Fitting a minibinder to a bacterial N-acetyltransferase

The surface covered here, on an N-acetyltransferase from Bacillota, runs from the edge of a beta strand, across a glycine-rich loop and onto a pair of helices. A 65-residue minibinder meets it with a short strand, a loop and two helices of its own.

Target sequence: MIRKIEKDDKELFLRLTRAFYASPAVLHSVPDSYHTAVFEEMMRSDVYAEGYFLLADDGTVSGYALLAKTYSHEAGGLVVWIEEIYTAPEARGKGLGSEFFTFLEKRYGGVARRLRLETEPENERAEALYRRLGFEALGYRPFYKELNCDERNV

Starting binder: RIYDDFTPADEIAMMLAGVFKDLDEHRRLFRILREAGEDNEEAIRRVREEHSEEIYQALVRVLSQ

The two are predicted to dock like this:
């Protein structure tokens, strides 16, 4: 079962995001304040980010999913990025992640032009799955540059 | 990053994601697939009895690949 993350869920969300970022699935740690920051952004607006809890059959919150949203000229409209899907160890392999993909089809079918996700280049199993689901690899290589300021630059 | 273990039942359900009318239909199909395991004939039989013709035909198409 899937429900949107709400203001009263702050402590629960922070527990799950800390667990995910401490797991083997995440290459680089982030400052703890980043978990609070994304929560506050999701509560402020759904323009950039949306979050959902993934619930086990007994109603226990057992994971979360995080979406990012962009507008793409090339795609002709709204693009929904599957940024994160995390399930707690005891909830893995029980359909929570796959249910979220069906949720996206219902939530964004006819609204978004494109779903996007990323996987490590070495992960051939994930790539094969996503291609079977209708995803195609984009030919662009992503790059980033940090723009954060320290106190001396304020 | 997606951190879940996608079983064969998950993968089949994900391939039908655009066909389900709602999440309850996904959950019912996923449960049938998990319970049937590798017994595709049992899964197909139950889905034919418990789901729409559209879901049944989609499942048959996916399992024949």
């Amino acid at each position: 079962m899937i429900r949107k993350i709400e203001k009263d869920d702050k402590e629960l969300f922070l527990r799950l995001t800390r667990a995910f970022y401490a797991s083997p699935a995440v290459l680089h740690s982030v400052p703890d304040s980043y978990h609070t920051a994304v929560f506050e952004e999701m509560m402020r607006s759904d323009v950039y980010a949306e979050g959902y809890f993934l619930l086990a059959d007994d109603g226990t919150v057992s994971g979360y999913a995080l979406l990012a949203k962009t507008y793409s000229h090339e795609a002709g409209g709204l693009v929904v990025w599957i940024e994160e899907i995390y399930t707690a160890p005891e909830a893995r392999g029980k359909g929570l992640g796959s249910e979220f993909f069906t949720f996206l089809e219902k939530r964004y079918g006819g609204v978004a032009r494109r779903l996007r996700l990323e996987t490590e280049p070495e992960n051939e199993r994930a790539e094969a799955l996503y291609r079977r689901l209708g995803f195609e690899a984009l030919g662009y290589r992503p790059f980033y540059k940090e723009l954060n300021c320290d106190e001396r630059n304020v | 990053r997606i951190y879940d273990d996608f079983t064969p039942a998950d993968e089949i359900a994900m391939m039908l994601a655009g066909v389900f009318k709602d999440l309850d239909e996904h959950r019912r199909l996923f449960r049938i697939l998990r319970e049937a395991g590798e017994d595709n004939e049992e899964a197909i039989r139950r889905v034919r009895e418990e789901h729409s013709e559209e879901i049944y035909q989609a499942l048959v198409r996916v399992l024949s690949q």

All structures and outcomes here are model predictions, so experiments could tell a different story. Each round mutates the best design so far, called the baseline, and is judged against it. Mutations are always in the binder.

Q: What do Asp5Glu and Met15Gln do together? Loop residue Asp5 rests on target Arg92 and shares a backbone hydrogen bond with Gly93. Met15, in the first helix, lies against target Arg132 and Leu133.

A: The pair is computed to be favorable and becomes the baseline. Glu5 keeps target Arg92 but loses the backbone bond, and Gln15 touches only target Leu133. These contacts don't explain the gain.

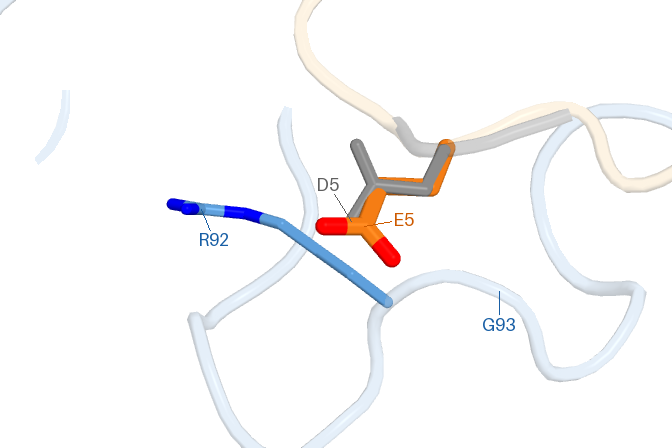
Asp5Glu beside target Arg92 and Gly93, with the old side chain in gray, the new one in orange and target residues in blue. In every panel, a dashed line is a polar contact in that particular model; the description keeps to bonds found in a majority of the models.

Q: How about Asp4Glu with Phe20Leu? Loop residue Asp4 hydrogen-bonds to target Thr87 and the backbone of Gly93 and Gly97. The binder's Phe20, between its helices, touches target Thr102 and bonds through its backbone to Lys106.

A: This design is expected to be a stronger binder, and both mutations carry forward. Glu4 keeps the hydrogen bonds and adds packing on target Gly97, while Leu20 retains only the Lys106 bond. Binder Phe6 also reaches target Phe101. A longer acid may fit the glycine-rich loop better, though neither mutation is tested alone.

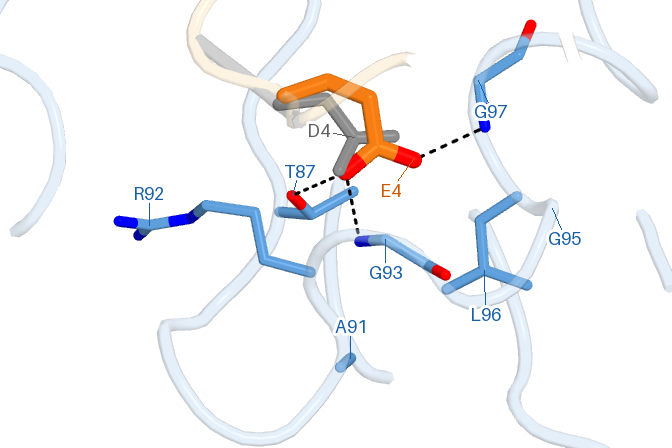
Asp4Glu with target Thr87, Gly93 and Gly97.

Q: What happens with Leu20Val and His26Tyr? Leu20 has its backbone bond to target Lys106. His26, in the second helix, sits against target Ser98, Glu99 and Thr102, hydrogen-bonding to the serine, the threonine and the glutamate's backbone.

A: The variant comes out behind in the prediction. Val20 preserves the backbone bond. Tyr26 covers the same target residues but bonds only to Ser98, so the loss of histidine's polar contacts is a plausible cause, although valine may contribute.

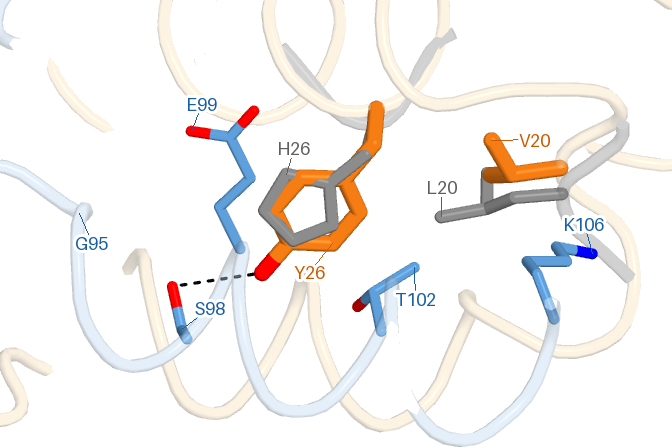
His26Tyr and Leu20Val with target Ser98, Glu99, Thr102 and Lys106.

Q: Where do Met14Ile and Leu23His lead? Met14, in the first helix, spans target Ser98, Phe101, Leu129 and Leu133. Leu23, in the second, lies on target Thr102 and Phe103.

A: The result is far less likely to bind, by the model. Ile14 no longer reaches target Leu129. His23 leaves target Thr102, touches Met1 and Ile2, and hydrogen-bonds to Glu99. A shorter, branched residue at 14 and a polar one at 23 could each spoil nonpolar packing.

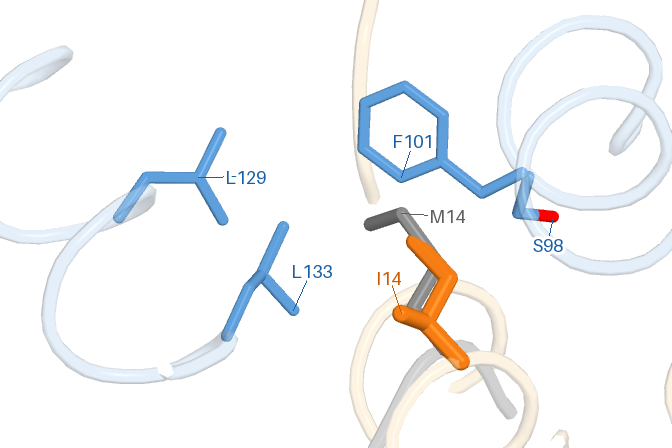
Met14Ile with target Ser98, Phe101, Leu129 and Leu133.

Q: What about Tyr3Gln plus His26Thr? Tyr3 pairs its backbone with the target strand, nestles among target Phe20, Ser23, Pro24, Ala25, Tyr86 and Arg92, and hydrogen-bonds to that arginine. His26 bonds to target Ser98, Glu99 and Thr102.

A: Together they are computed to be strongly unfavorable. Gln3 keeps the strand pairing and finds a hydrogen bond to target Ser23, but loses Pro24 and the Arg92 bond. Thr26 merely touches target Thr102. Losing either ring could account for the drop.

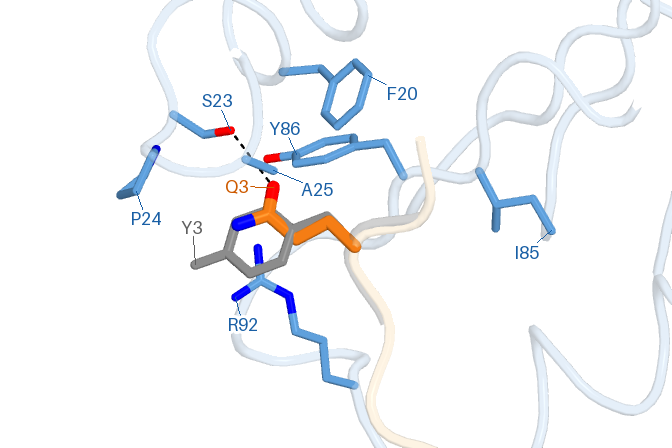
Tyr3Gln with target Phe20, Ser23, Pro24, Ala25, Tyr86 and Arg92.

Q: How do Glu4Ser and His26Trp fare? Glu4 links target Thr87 with the backbone of Gly93 and Gly97, while His26 holds the target helix from Ser98 to Thr102.

A: The design falls far behind in the prediction. Ser4 bonds only to target Thr87, and binder Tyr3 loses a backbone bond to that residue. Trp26 keeps the packing but hydrogen-bonds only to target Thr102. Serine is probably too short to bridge strand and loop, and tryptophan may be a poor polar stand-in for histidine.

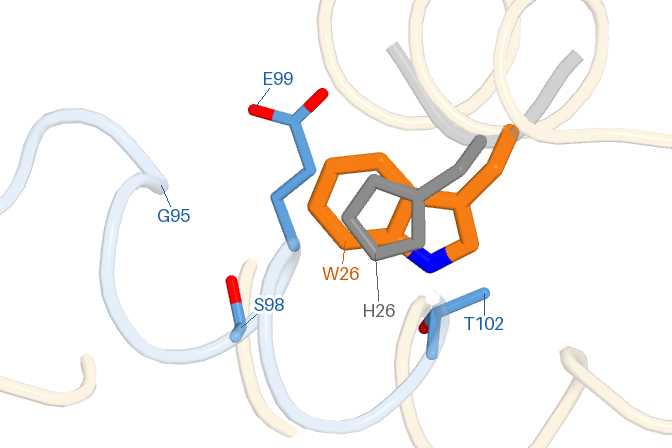
His26Trp with target Gly95, Ser98, Glu99 and Thr102.

Q: What does Tyr3Phe do alone? The tyrosine sits between target Phe20, Tyr86 and their neighbors, hydrogen-bonded to Arg92.

A: It comes out about level in the prediction, and the baseline keeps tyrosine. Phe3 gives up target Pro24 and the Arg92 bond but holds the other contacts. The hydroxyl therefore seems dispensable when the aromatic ring remains.

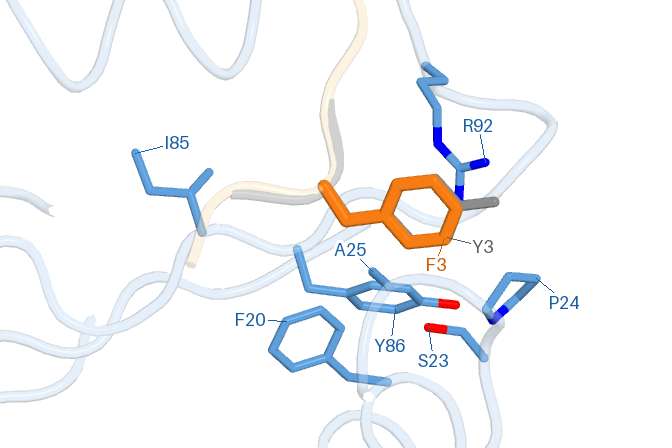
Tyr3Phe with target Phe20, Ser23, Pro24, Ala25, Tyr86 and Arg92.

Q: And Glu4Leu with Phe6Tyr? Glu4 bonds to target Thr87, Gly93 and Gly97. Phe6, in the same binder loop, lies against target Gly97, Phe101 and Leu129.

A: A much weaker binder is expected. Leu4 touches target Ile85, Thr87 and Gly97, but its side chain cannot hydrogen-bond. Tyr6 leaves target Gly97 and Phe101 and bonds to Tyr130. As with serine at 4, the bonds to the glycine loop vanish, suggesting that they matter, though both results involve a second mutation.

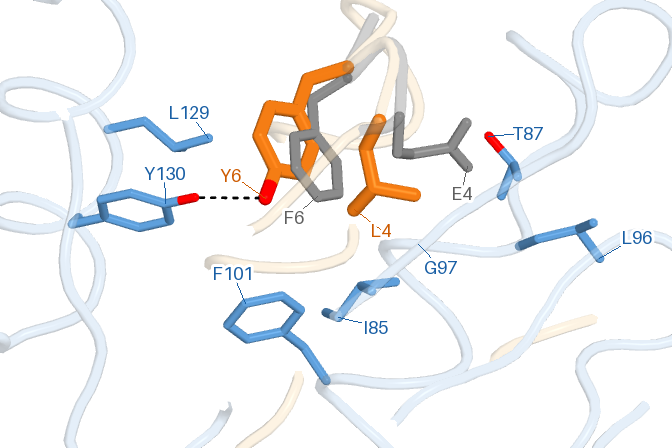
Glu4Leu and Phe6Tyr with target Ile85, Thr87, Gly97, Phe101, Leu129 and Tyr130.

Q: What is the effect of Arg27Phe? Arg27, in the second helix, leans on target Glu99 and forms a salt bridge with it.

A: This mutation is computed to be highly unfavorable. Phe27 finds no lasting contact with the target. An uncharged ring cannot replace the ion pair, which is the likely reason.

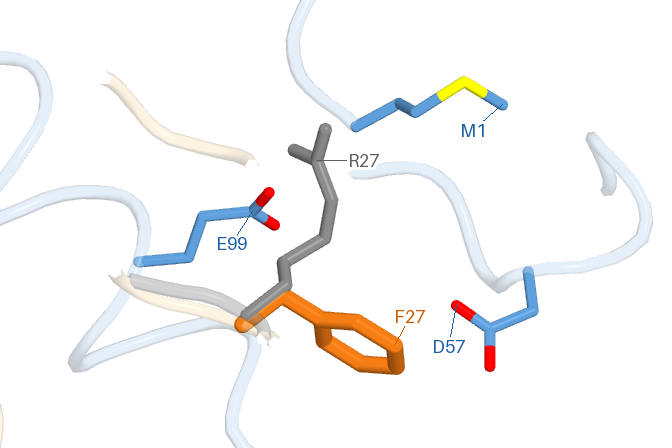
Arg27Phe with target Met1, Asp57 and Glu99.

Q: How does Leu23Phe compare? The leucine rests on target Thr102 and Phe103.

A: By the model, the variant is much less likely to bind. Phe23 keeps target Phe103 but loses Thr102, as histidine did. Binder Phe6 also slips off target Phe101, and binder Ala17 loses its backbone bond to Lys106. A rigid ring may fit badly here and shift the binder.

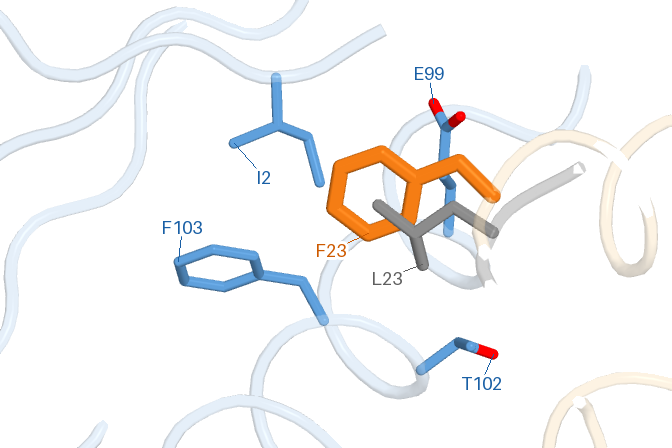
Leu23Phe with target Ile2, Glu99, Thr102 and Phe103.

Q: What follows from Ala17Asp? Ala17, late in the first helix, touches target Thr102 and bonds through its backbone to Lys106.

A: It lands well behind in the prediction, by a large margin. Asp17 keeps those contacts and even adds a hydrogen bond to target Thr102, while binder Met14 loses target Leu129. Placing a carboxylate near the target's nonpolar Phe101 and acidic Glu105 probably costs more than the bond returns.

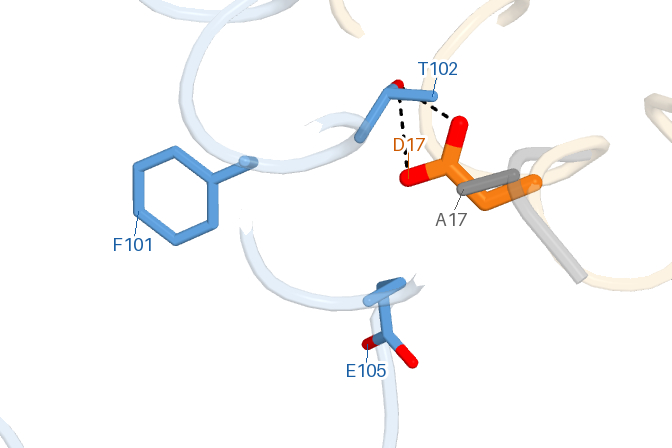
Ala17Asp with target Phe101, Thr102 and Glu105.

Q: What do Arg1Lys and Glu5Asp bring? Arg1 pairs its backbone with target Glu83 and Ile85 and touches target Phe20 and Val26. Glu5 now lies against target Arg92 and Gly93.

A: The pair is computed to be roughly neutral and is not kept. Lys1 reproduces arginine's contacts, as might be expected where the bonds come from the backbone. Asp5 retains only target Arg92.

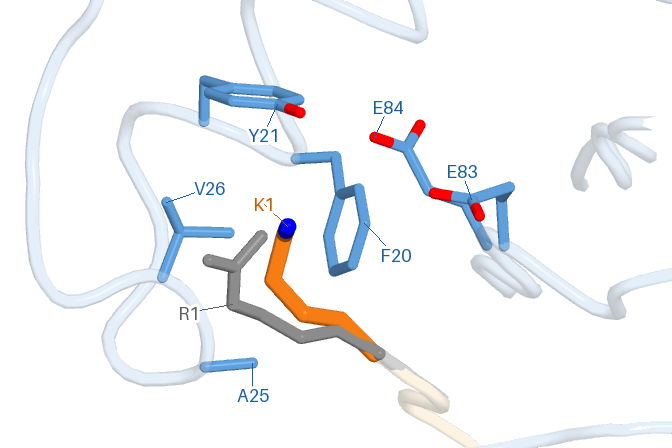
Arg1Lys with target Phe20, Val26 and Glu83.

Q: What about Glu5Pro? The glutamate borders target Arg92 and Gly93.

A: This design is expected to be a weaker binder. Pro5 still touches target Arg92, but binder Tyr3 loses a backbone bond to target Thr87, and binder Glu4 loses its bond to target Gly93. Proline's restricted backbone may pull its neighbors out of position.

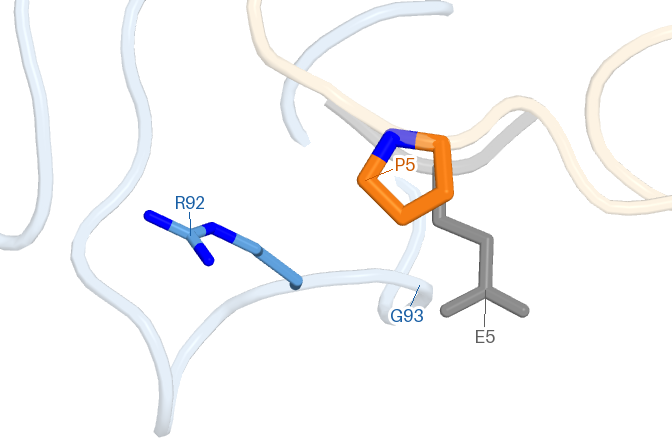
Glu5Pro with target Arg92 and Gly93.

Q: What does Asp10Glu do? Asp10, early in the first helix, sits against target Ser98 and hydrogen-bonds to it.

A: The change is computed to be unfavorable. Glu10 spreads onto target Gly93 and Gly95, trading the Ser98 bond for one to the Gly95 backbone. The shorter acid seems better placed for the serine.

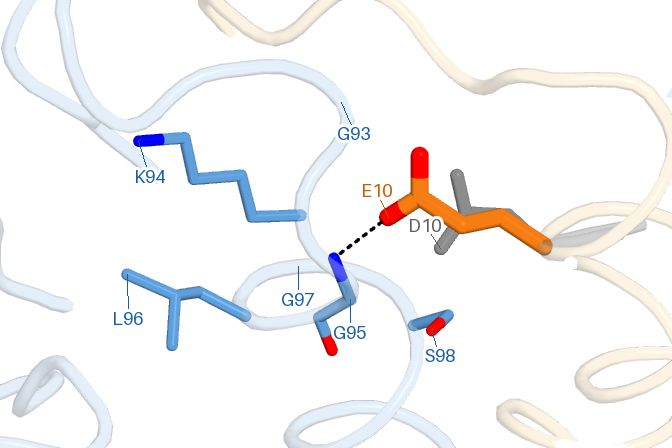
Asp10Glu with target Gly93, Gly95 and Ser98.

Q: How does Glu5Asp fare by itself? Glu5 contacts target Arg92 and Gly93.

A: The variant is about as likely to bind, by the model, and Glu5 stays. Asp5 again touches only target Arg92. Either acid seems to serve, hinting that Met15Gln supplied the opening round's gain, although the surrounding sequence has since changed.

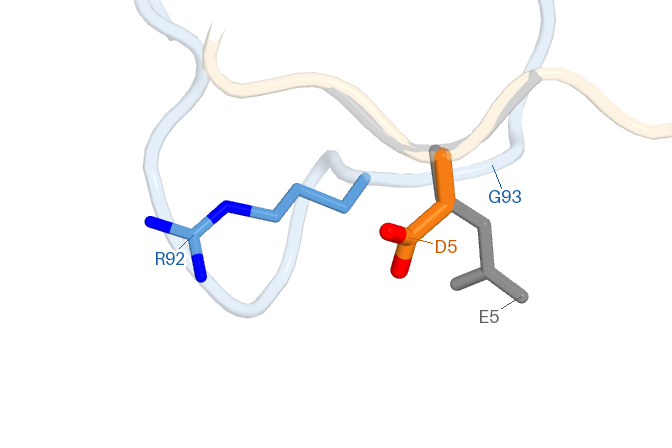
Glu5Asp with target Arg92 and Gly93.

Q: What happens with Ala17Met? The alanine touches target Thr102, with its backbone bonded to Lys106.

A: It comes out ahead in the prediction and becomes the baseline. Met17 keeps those contacts and extends to target Phe101 and Glu105, while binder Gln15 settles against target Arg132 and Leu133. A long, uncharged side chain probably fills space that alanine leaves empty, without the penalty aspartate seems to pay.

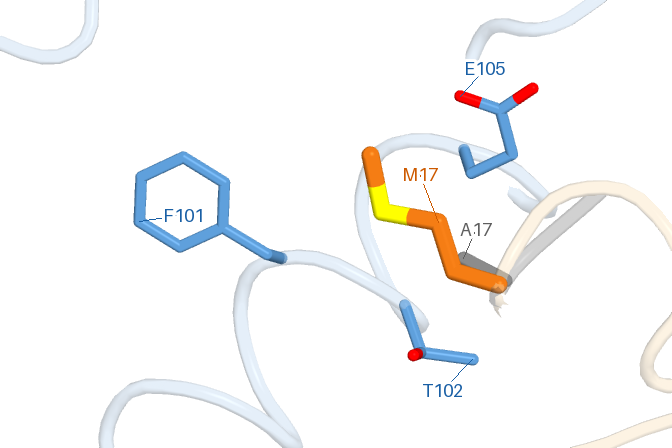
Ala17Met with target Phe101, Thr102 and Glu105.

That design is the best overall, carrying Asp4Glu, Asp5Glu, Met15Gln, Ala17Met and Phe20Leu. It is expected to be a far stronger binder than the starting design, and its interface is predicted with confidence.

Final binder: RIYEEFTPADEIAMQLMGVLKDLDEHRRLFRILREAGEDNEEAIRRVREEHSEEIYQALVRVLSQ

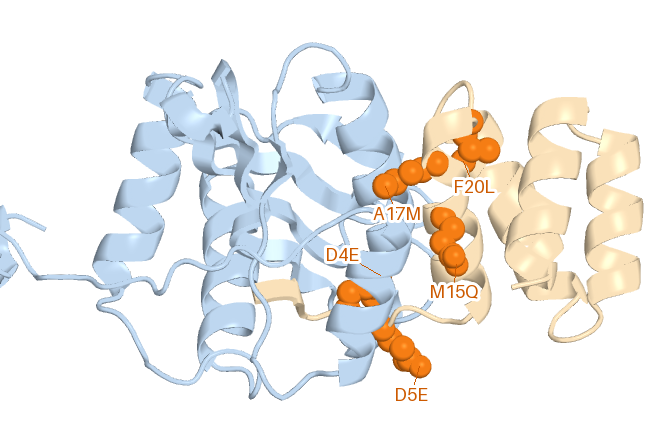
The whole final complex, with the target in pale blue, the binder in pale orange and the side chains that differ from the start as orange spheres.

So what does this target want? The predictions favor a binder strand paired with target Glu83, Ile85 and Thr87, with either aromatic ring tested at binder position 3 and glutamate at 4 reaching into the glycine-rich loop. Binder position 1 accepts arginine or lysine, and position 5 takes either acid but not proline.

Along the target helices, the predictions favor nonpolar side chains from binder Phe6, Met14 and Met17 around target Phe101, and binder Leu23 on target Thr102 and Phe103. Polar partners complete the fit: binder Asp10 for target Ser98, binder His26 for target Ser98, Glu99 and Thr102, and binder Arg27 for target Glu99. The support for binder positions 4, 6, 14 and 26 is less direct, since they change only alongside other mutations. The clearest things to avoid in the binder are a longer acid at 10, aspartate at 17, an aromatic ring at 23 and losing the salt bridge at 27.